Client: The target is the uncharacterized Escherichia coli protein YmjA: MNHDIPLKYFDIADEYATECAEPVAEAERTPLAHYFQLLLTRLMNNEEISEEAQHEMAAEAGINPVRIDEIAEFLNQWGNE

The starting nanobody is: EVQLVESGGGLVQPGGSLRLSCAASGFTFEKHGMYWVRQAPGKGLEWVATIRSKTGRTYYVDSVKGRFTISRDNAKKSLYLQMNSLRAEDTAVYYCARIIYYRDDGDNQQTIEMYRGQGTLVTVSS

Co-folded model of the target and the binder:
């Protein structure tokens, strides 16, 4: 049985794409959804996720690691307040 | 101290409605996006809904689109989830949550984590 990335992760990736500095190409859409799946799954398990772990997940998902900080800030909504 | 306190859960029949509330304190509520997540019996946490602070944009998992509405009142530092047309599958503990991103100046480390309250139980049963 094929296992696709749940639609909710595509939805959040599409929302990110409306705000990101560099446009998201169509080919990047599935890797981004995969990254959001990896990241949010670990966050929901109460993991504190290091920069190193974020880079590992970016490599696994196939996204450009330059997006890592912007994605984290997207989830936080304006940094550290 | 950051605090998130959920309320409004209870027992409701299929097709019914509930409104959940979350009282926030200890941070600048209006500057942060807020999340509802839930955990059904025997399952992991599921992300349900998001509301962005600046734009007010909302995002929902497919299974609740059209039935649930997330909203916030920045003056009251409160987050809400209006749940309509409830189904047995919506039975879960619901948590109000915030995502926190840090950058530590002293050791060049960055971390991200989820902070959530104690939860409120919603049971949808005949």
């Amino acid at each position: 049985m094929n296992h696709d990335i749940p639609l909710k992760y595509f939805d959040i990736a599409d929302e990110y794409a409306t705000e990101c500095a560099e446009p998201v190409a169509e080919a990047e859409r599935t890797p981004l959804a995969h990254y959001f799946q990896l990241l949010l799954t670990r966050l929901m398990n109460n993991e504190e996720i290091s920069e190193e772990a974020q880079h590992e997940m970016a490599a696994e998902a196939g996204i450009n690691p330059v997006r890592i900080d912007e994605i984290a800030e997207f989830l936080n909504q304006w940094g550290n307040e | 101290e950051v605090q998130l306190v959920e309320s409004g859960g209870g027992l409701v029949q299929p097709g019914g409605s509930l409104r959940l509330s979350c009282a926030a304190s200890g941070f600048t509520f209006e500057k942060h996006g807020m999340y509802w997540v839930r955990q059904a019996p025997g399952k992991g946490l599921e992300w349900v809904a998001t509301i962005r602070s600046k734009t007010g944009r909302t995002y929902y998992v497919d299974s609740v689109k059209g039935r649930f509405t997330i909203s916030r009142d920045n003056a009251k530092k409160s987050l809400y989830l209006q749940m309509n047309s409830l189904r047995a599958e919506d039975t879960a503990v619901y948590y109000c949550a915030r995502i926190i991103y840090y950058r530590d100046d002293g050791d060049n480390q960055q971390t991200i984590e989820m902070y959530r309250g104690q939860g409120t139980l919603v049971t949808v049963s005949s």

Consultant: All structures and effects here are computed predictions, with no experimental confirmation.

Client: Numbering sequentially along each chain, what do the binder replacements Gly33→Ala in CDR1 and Tyr101→His and Met114→Leu in CDR3 do?

Consultant: The starting design has no reliable placement, so its contacts are unknown. This step is a predicted gain and becomes the current lead. Ala33 meets target Gln77 and Trp78, His101 hydrogen-bonds to target Asp69 and Glu73, and Leu114 rests against target Leu43 and Met44. Polar and greasy groups each seem suitably paired, though the credit cannot be divided.

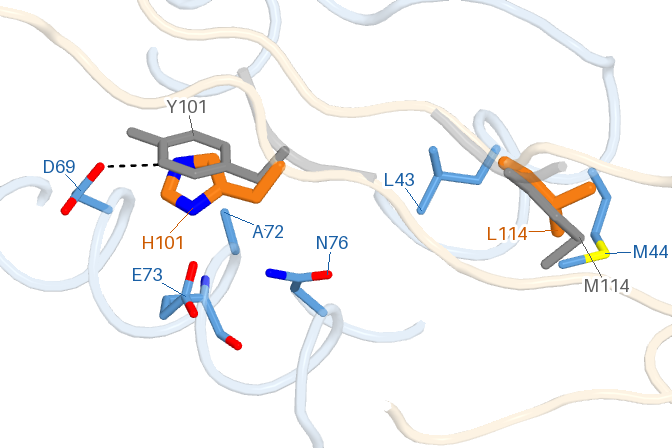
Tyr101→His and Met114→Leu, with old side chains gray, new ones orange, and target residues including Met44 and Glu73 blue. Dashes in these pictures mark polar contacts in a single prediction; the discussion ignores those that don't recur across predictions.

Client: What about Ala33→Val and Tyr35→Phe in CDR1?

Consultant: Both old residues touch target Trp78, and Tyr35 hydrogen-bonds to the target's Leu75 backbone. The pair is predicted to be harmful, leaving the binder's placement uncertain. Phenylalanine lacks the bonding hydroxyl, and valine may crowd its neighbours.

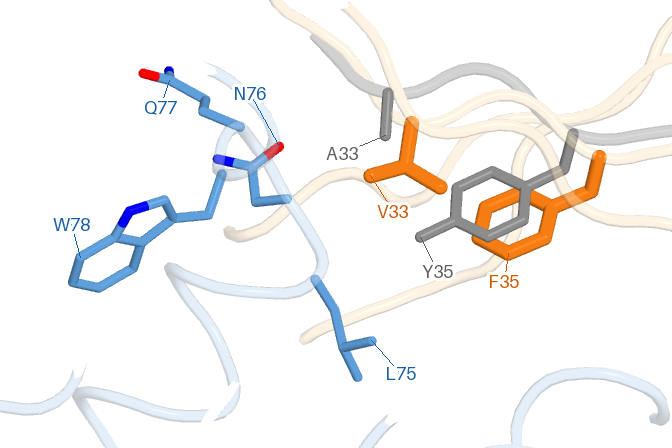
Ala33→Val and Tyr35→Phe beside target Leu75 through Trp78.

Client: And Ile99→Met with His101→Tyr in CDR3?

Consultant: Ile99 lies against target Leu43 and Leu75, while His101 bonds to target Asp69 and Glu73. The predicted loss is large, and no dependable complex emerges. Tyrosine may be too big for histidine's site, or flexible methionine may fit the leucines poorly.

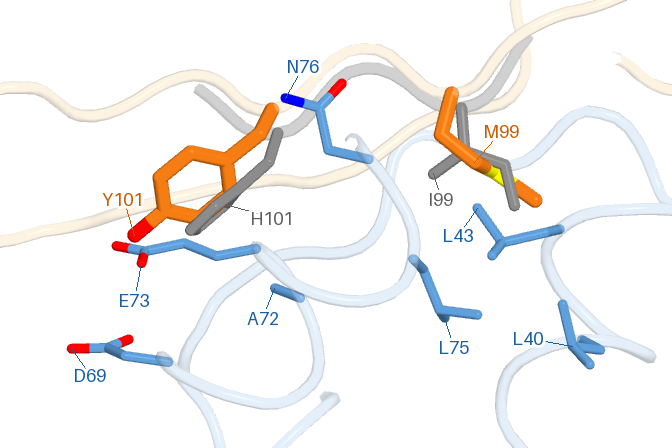
Ile99→Met and His101→Tyr near target Leu43, Asp69, Glu73 and Leu75.

Client: How do Tyr59→Leu in CDR2 and Ile112→Leu in CDR3 fare?

Consultant: Tyr59 bonds to target Glu15 and touches Trp78; Ile112 sits among target Leu39, Leu43, Ile49 and Ala72. A large predicted gain makes this the current lead. Leu59 lies along target Asp11, Ile12 and Glu15, and Leu112 reaches target Gln54 while keeping a backbone bond to Ile49. Framework Val61 also meets target Lys8, so the binder may sit more snugly.

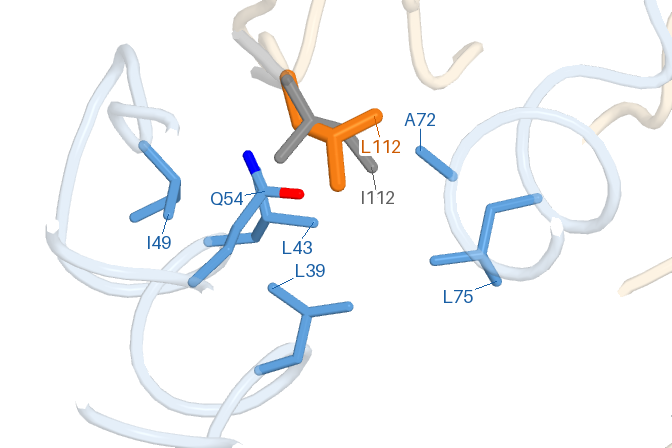
Ile112→Leu among target Leu39, Ile49, Gln54 and Ala72.

Client: What follows from Lys31→His in CDR1 and Leu59→Trp?

Consultant: Lys31 only grazes the target's C-terminal end, whereas Leu59 covers the helix around target Ile12. The result is a predicted loss. His31 stays peripheral, and Trp59 reaches target Lys8 and Trp78 but leaves Glu15. Its bulk may displace neighbours, as binder Trp47 loses target Lys8.

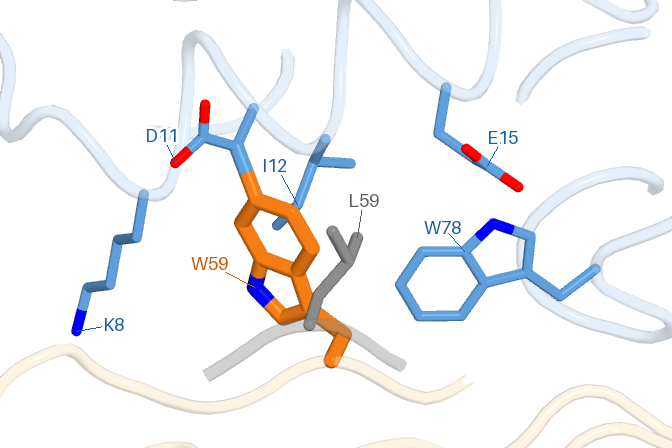
Leu59→Trp beside target Lys8, Ile12, Glu15 and Trp78.

Client: Suppose the step is Lys31→Ser with Ile99→Trp?

Consultant: Lys31 is marginal, but Ile99 contacts target Leu43 and Leu75. This is predicted to be very damaging, with no settled binding arrangement. A plausible cause is that tryptophan overfills the space by those leucines.

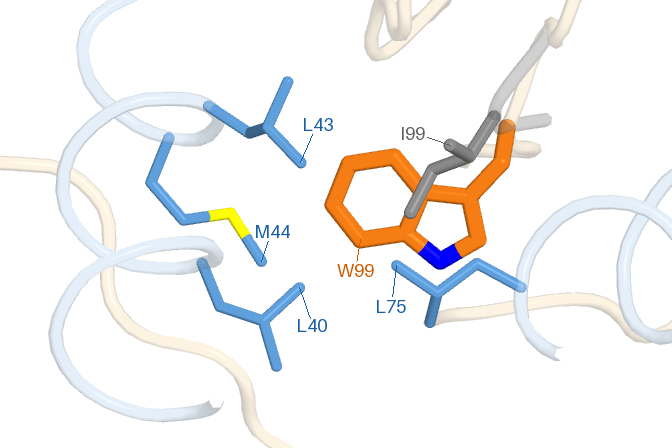
Ile99→Trp facing target Leu40, Leu43, Met44 and Leu75.

Client: What of Lys31→Asn and His32→Tyr in CDR1, plus Leu112→Ile?

Consultant: Beside the loosely engaged Lys31, His32 hydrogen-bonds to target Asn76; Leu112 touches target Leu39, Gln54 and Ala72. The set is predicted to be harmless, and the current lead stays. Tyr32 trades its bonds for packing against target Asn76 and Gln77, while Ile112 keeps the backbone bond to target Ile49. The exchanges may roughly balance.

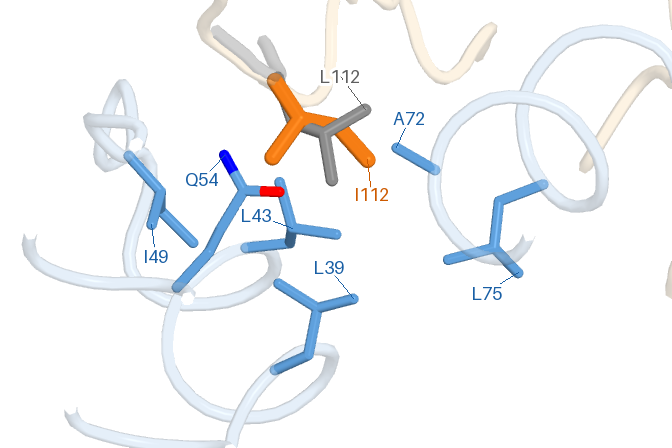
Leu112→Ile among target Leu39, Leu43, Ile49 and Ala72.

Client: And Leu112→Ile alongside Glu30→Ser in CDR1?

Consultant: Glu30 has no lasting contact, and Leu112 occupies the patch around target Ala72. Essentially no change is predicted, so neither is kept. Ser30 brushes target Glu81, and Ile112 contacts target Leu43, Ile49, Ala72 and Leu75. This hydrophobic patch apparently accepts either isomer.

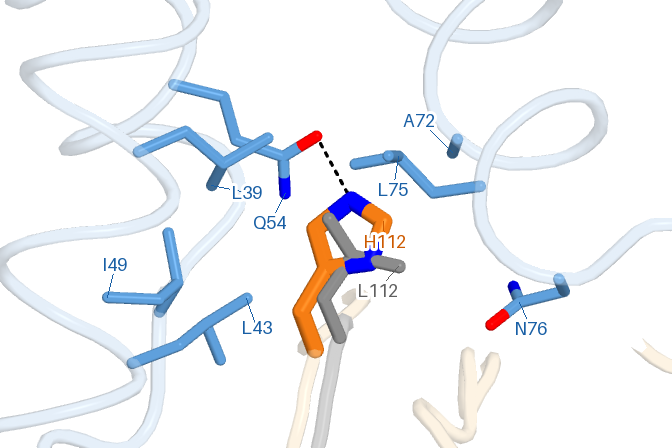
Leu112→Ile is not drawn here; this view shows Leu112→His near target Leu39, Ile49 and Ala72.

Client: How about Thr28→Asn in CDR1 with Leu112→His?

Consultant: Thr28 makes no consistent contact, while Leu112 packs against target Leu39 and Ala72. There is a large predicted loss, and the binder cannot be placed reliably. Burying polar histidine in a greasy patch is the likelier cause, though it is not isolated.

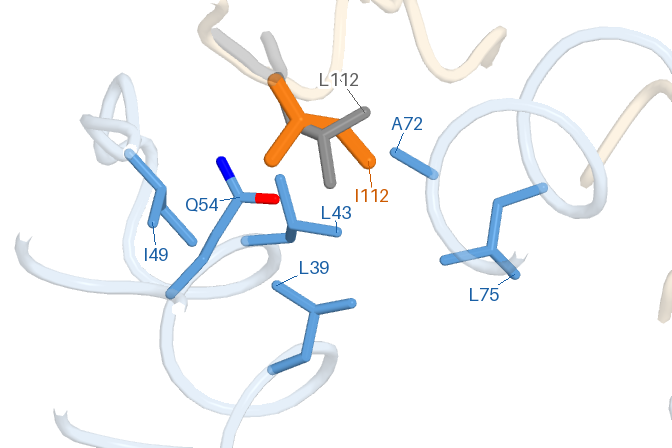
For comparison, Leu112→Ile among target Leu43, Ile49, Ala72 and Leu75.

Client: What happens with Arg52→Thr and Thr55→Arg in CDR2, and Gln110→Ser in CDR3?

Consultant: Arg52 forms a salt bridge with target Glu19, which Thr55 skims, and Gln110 bonds to target Glu51 and Gln54. The combination is predicted to be harmful. Thr52 touches target Trp78, Arg55 takes over the salt bridge, and Ser110 bonds to both former partners through its backbone. These contacts do not explain the loss.

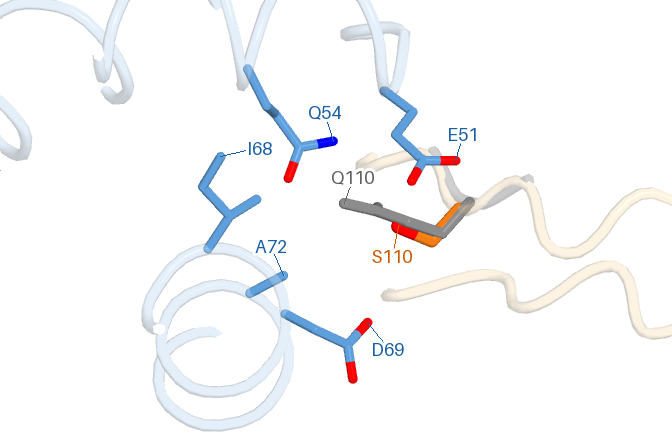
Gln110→Ser near target Glu51, Gln54 and Asp69.

Client: And Thr28→His, Leu59→Lys and, in CDR3, Glu113→Asn?

Consultant: Thr28 is free, Leu59 spans target Asp11, Ile12 and Glu15, and Glu113 lies near the like-charged target Glu48. The step is predicted to be highly damaging. His28 bonds to target Glu81 and Asn113 removes the repulsion, but Lys59 retains only target Glu15, which loses its salt bridge to binder Arg57. Lost hydrophobic packing may outweigh the apparently better charges.

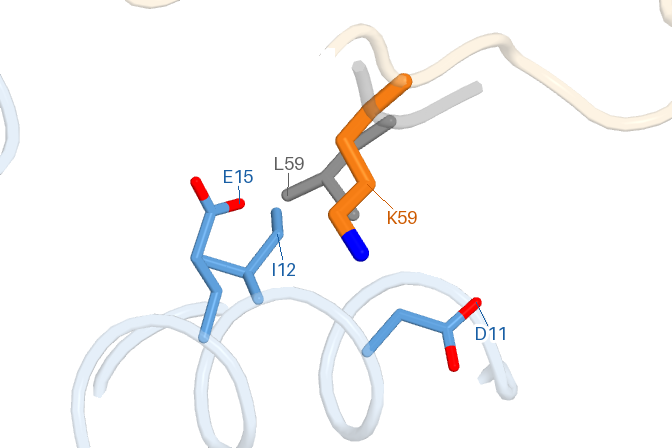
Leu59→Lys beside target Asp11, Ile12 and Glu15.

Client: What do Arg52→Ser, Thr55→Ser and Gln110→Ser give?

Consultant: Arg52 contacts target Glu19, Phe74 and Gln77, Thr55 is peripheral, and Gln110 holds target Glu51 and Gln54. This is predicted to be advantageous and becomes the current lead. Ser52 and binder Thr50 meet target Trp78, whose backbone bonds to binder Ser53. Ser55 is free, and Ser110 adds a bond to target Asp69. Since Ser110 also appears in a losing step, the difference lies at 52 and 55, where small residues may let CDR2 approach more closely.

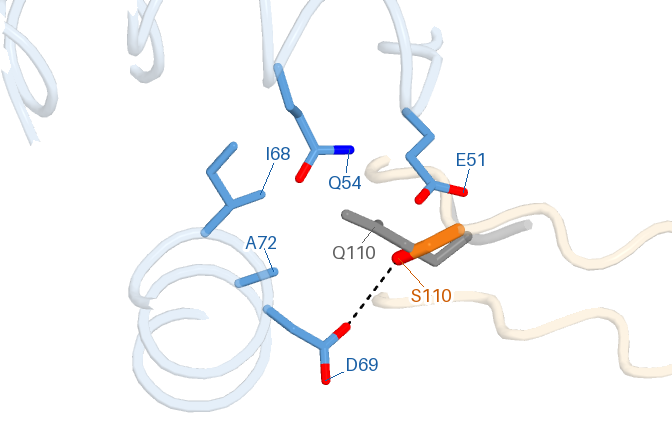
Gln110→Ser with target Glu51, Gln54, Asp69 and Ala72.

Client: How does His32→Thr fare with Thr50→Lys in CDR2?

Consultant: His32 bonds to target Asn76, and Thr50 leans on target Trp78. A loss is predicted. Thr32 hardly reaches its partner, and although Lys50 adds target Ile12 and Phe74, binder Ser53 loses its bonds to target Trp78. The extra packing probably cannot repay the lost bonds.

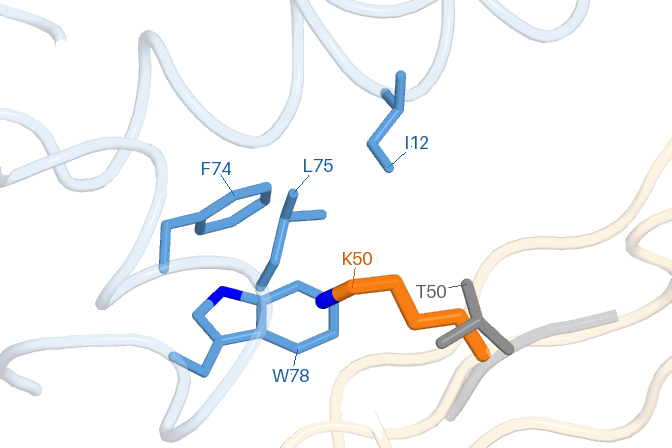
Thr50→Lys near target Ile12, Phe74 and Trp78.

Client: What about Lys31→Asn, His32→Tyr and Leu59→Tyr?

Consultant: Lys31 grazes target Asn76, His32 bonds to it, and Leu59 touches target Asp11, Ile12, Glu15 and Trp78. These are predicted to be tolerated, without displacing the current lead. Tyr32 rests against target Asn76, and Tyr59 keeps target Ile12 and Trp78, which may be packing enough.

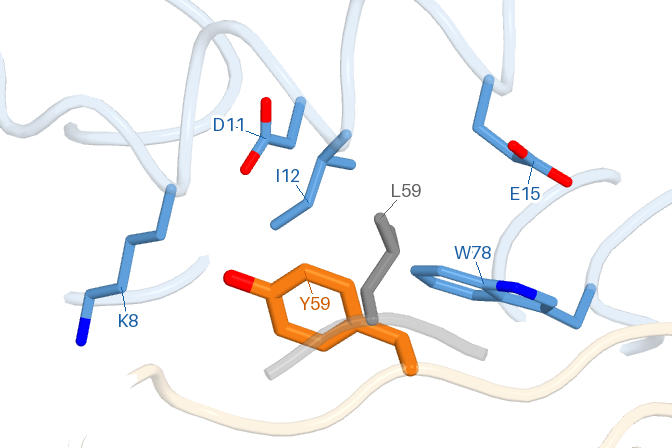
Leu59→Tyr beside target Ile12, Glu15 and Trp78.

Client: And Lys31→Ser, Ser52→Leu and Leu112→Met?

Consultant: Lys31 sits at the rim, Ser52 against target Trp78, and Leu112 against target Leu39, Leu43 and Ala72. A large predicted loss follows, with no trustworthy placement. Leucine may crowd the tryptophan, or methionine may suit the patch less than a branched residue does.

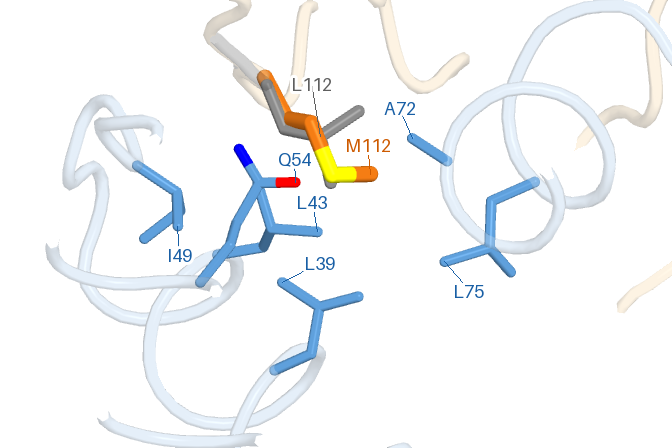
Leu112→Met among target Leu39, Leu43, Ile49 and Ala72.

Client: What comes of Thr50→Asp with Leu59→Ile?

Consultant: Both old residues touch target Trp78, and Leu59 also covers target Ile12. The predicted effect is neutral, and the current lead stands. Asp50 and Ile59 preserve those contacts, which probably explains the tolerance.

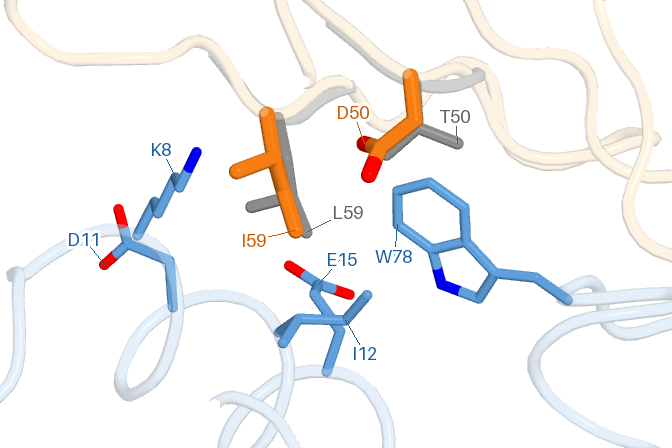
Thr50→Asp and Leu59→Ile near target Asp11, Ile12 and Trp78.

Client: How about His32→Tyr, Gly56→Leu in CDR2, and Leu59→Tyr?

Consultant: His32 bonds to target Asn76, Gly56 has no stable partner, and Leu59 bridges target Ile12 and Trp78. This is predicted to be harmful. Leu56 reaches target Glu81, while Tyr59 shifts to target Lys8 and Asp11. Both tyrosines are tolerated alongside Asn31, so losing glycine's flexibility is a reasonable suspect.

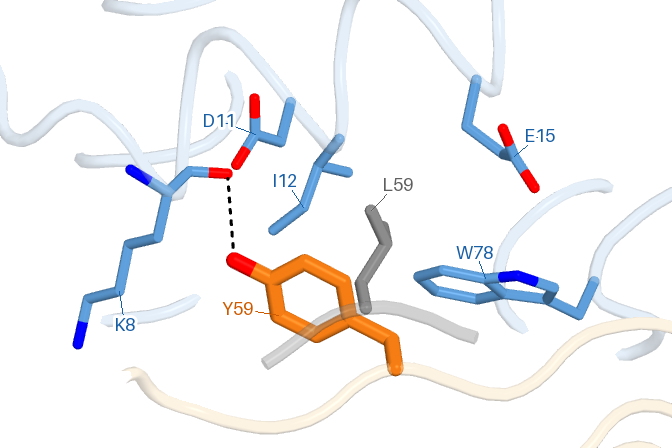
Leu59→Tyr near target Lys8, Asp11 and Ile12.

Client: Which design is best overall?

Consultant: The one carrying Ala33, Ser52, Ser55, Leu59, His101, Ser110, Leu112 and Leu114, a large predicted gain over the start: EVQLVESGGGLVQPGGSLRLSCAASGFTFEKHAMYWVRQAPGKGLEWVATISSKSGRTLYVDSVKGRFTISRDNAKKSLYLQMNSLRAEDTAVYYCARIIHYRDDGDNQSTLELYRGQGTLVTVSS

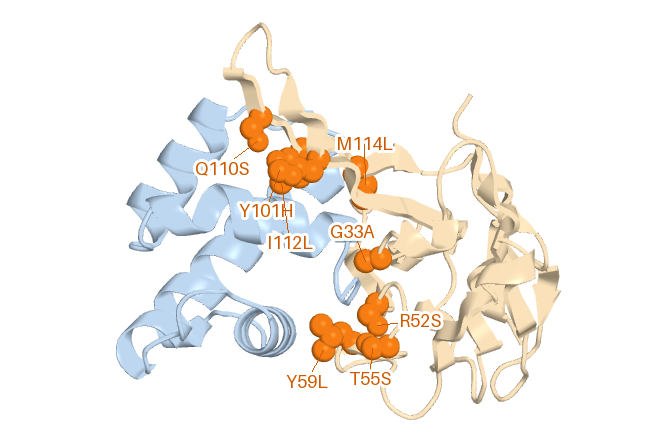
The whole complex, with the target pale blue, the binder pale orange and side chains differing from the start as orange spheres.

Client: What does this target want from a binder?

Consultant: The predictions favor branched hydrophobic residues at binder positions 99, 112 and 114, against target Leu39, Leu43, Met44 and Leu75. Around them, they favor His101 bonding to target Asp69 and Glu73, and backbone pairing from positions 110 and 112 to target Glu51 and Ile49. Near target Trp78, they favor small residues at 33 and 52, Tyr35 with its hydroxyl, and leucine or isoleucine at 59.

They disfavor combinations that put bulk at 33, 56 or 99, leucine at 52, histidine or methionine at 112, or lysine at 50 or 59. Because every step combines replacements, each single-position preference remains an inference.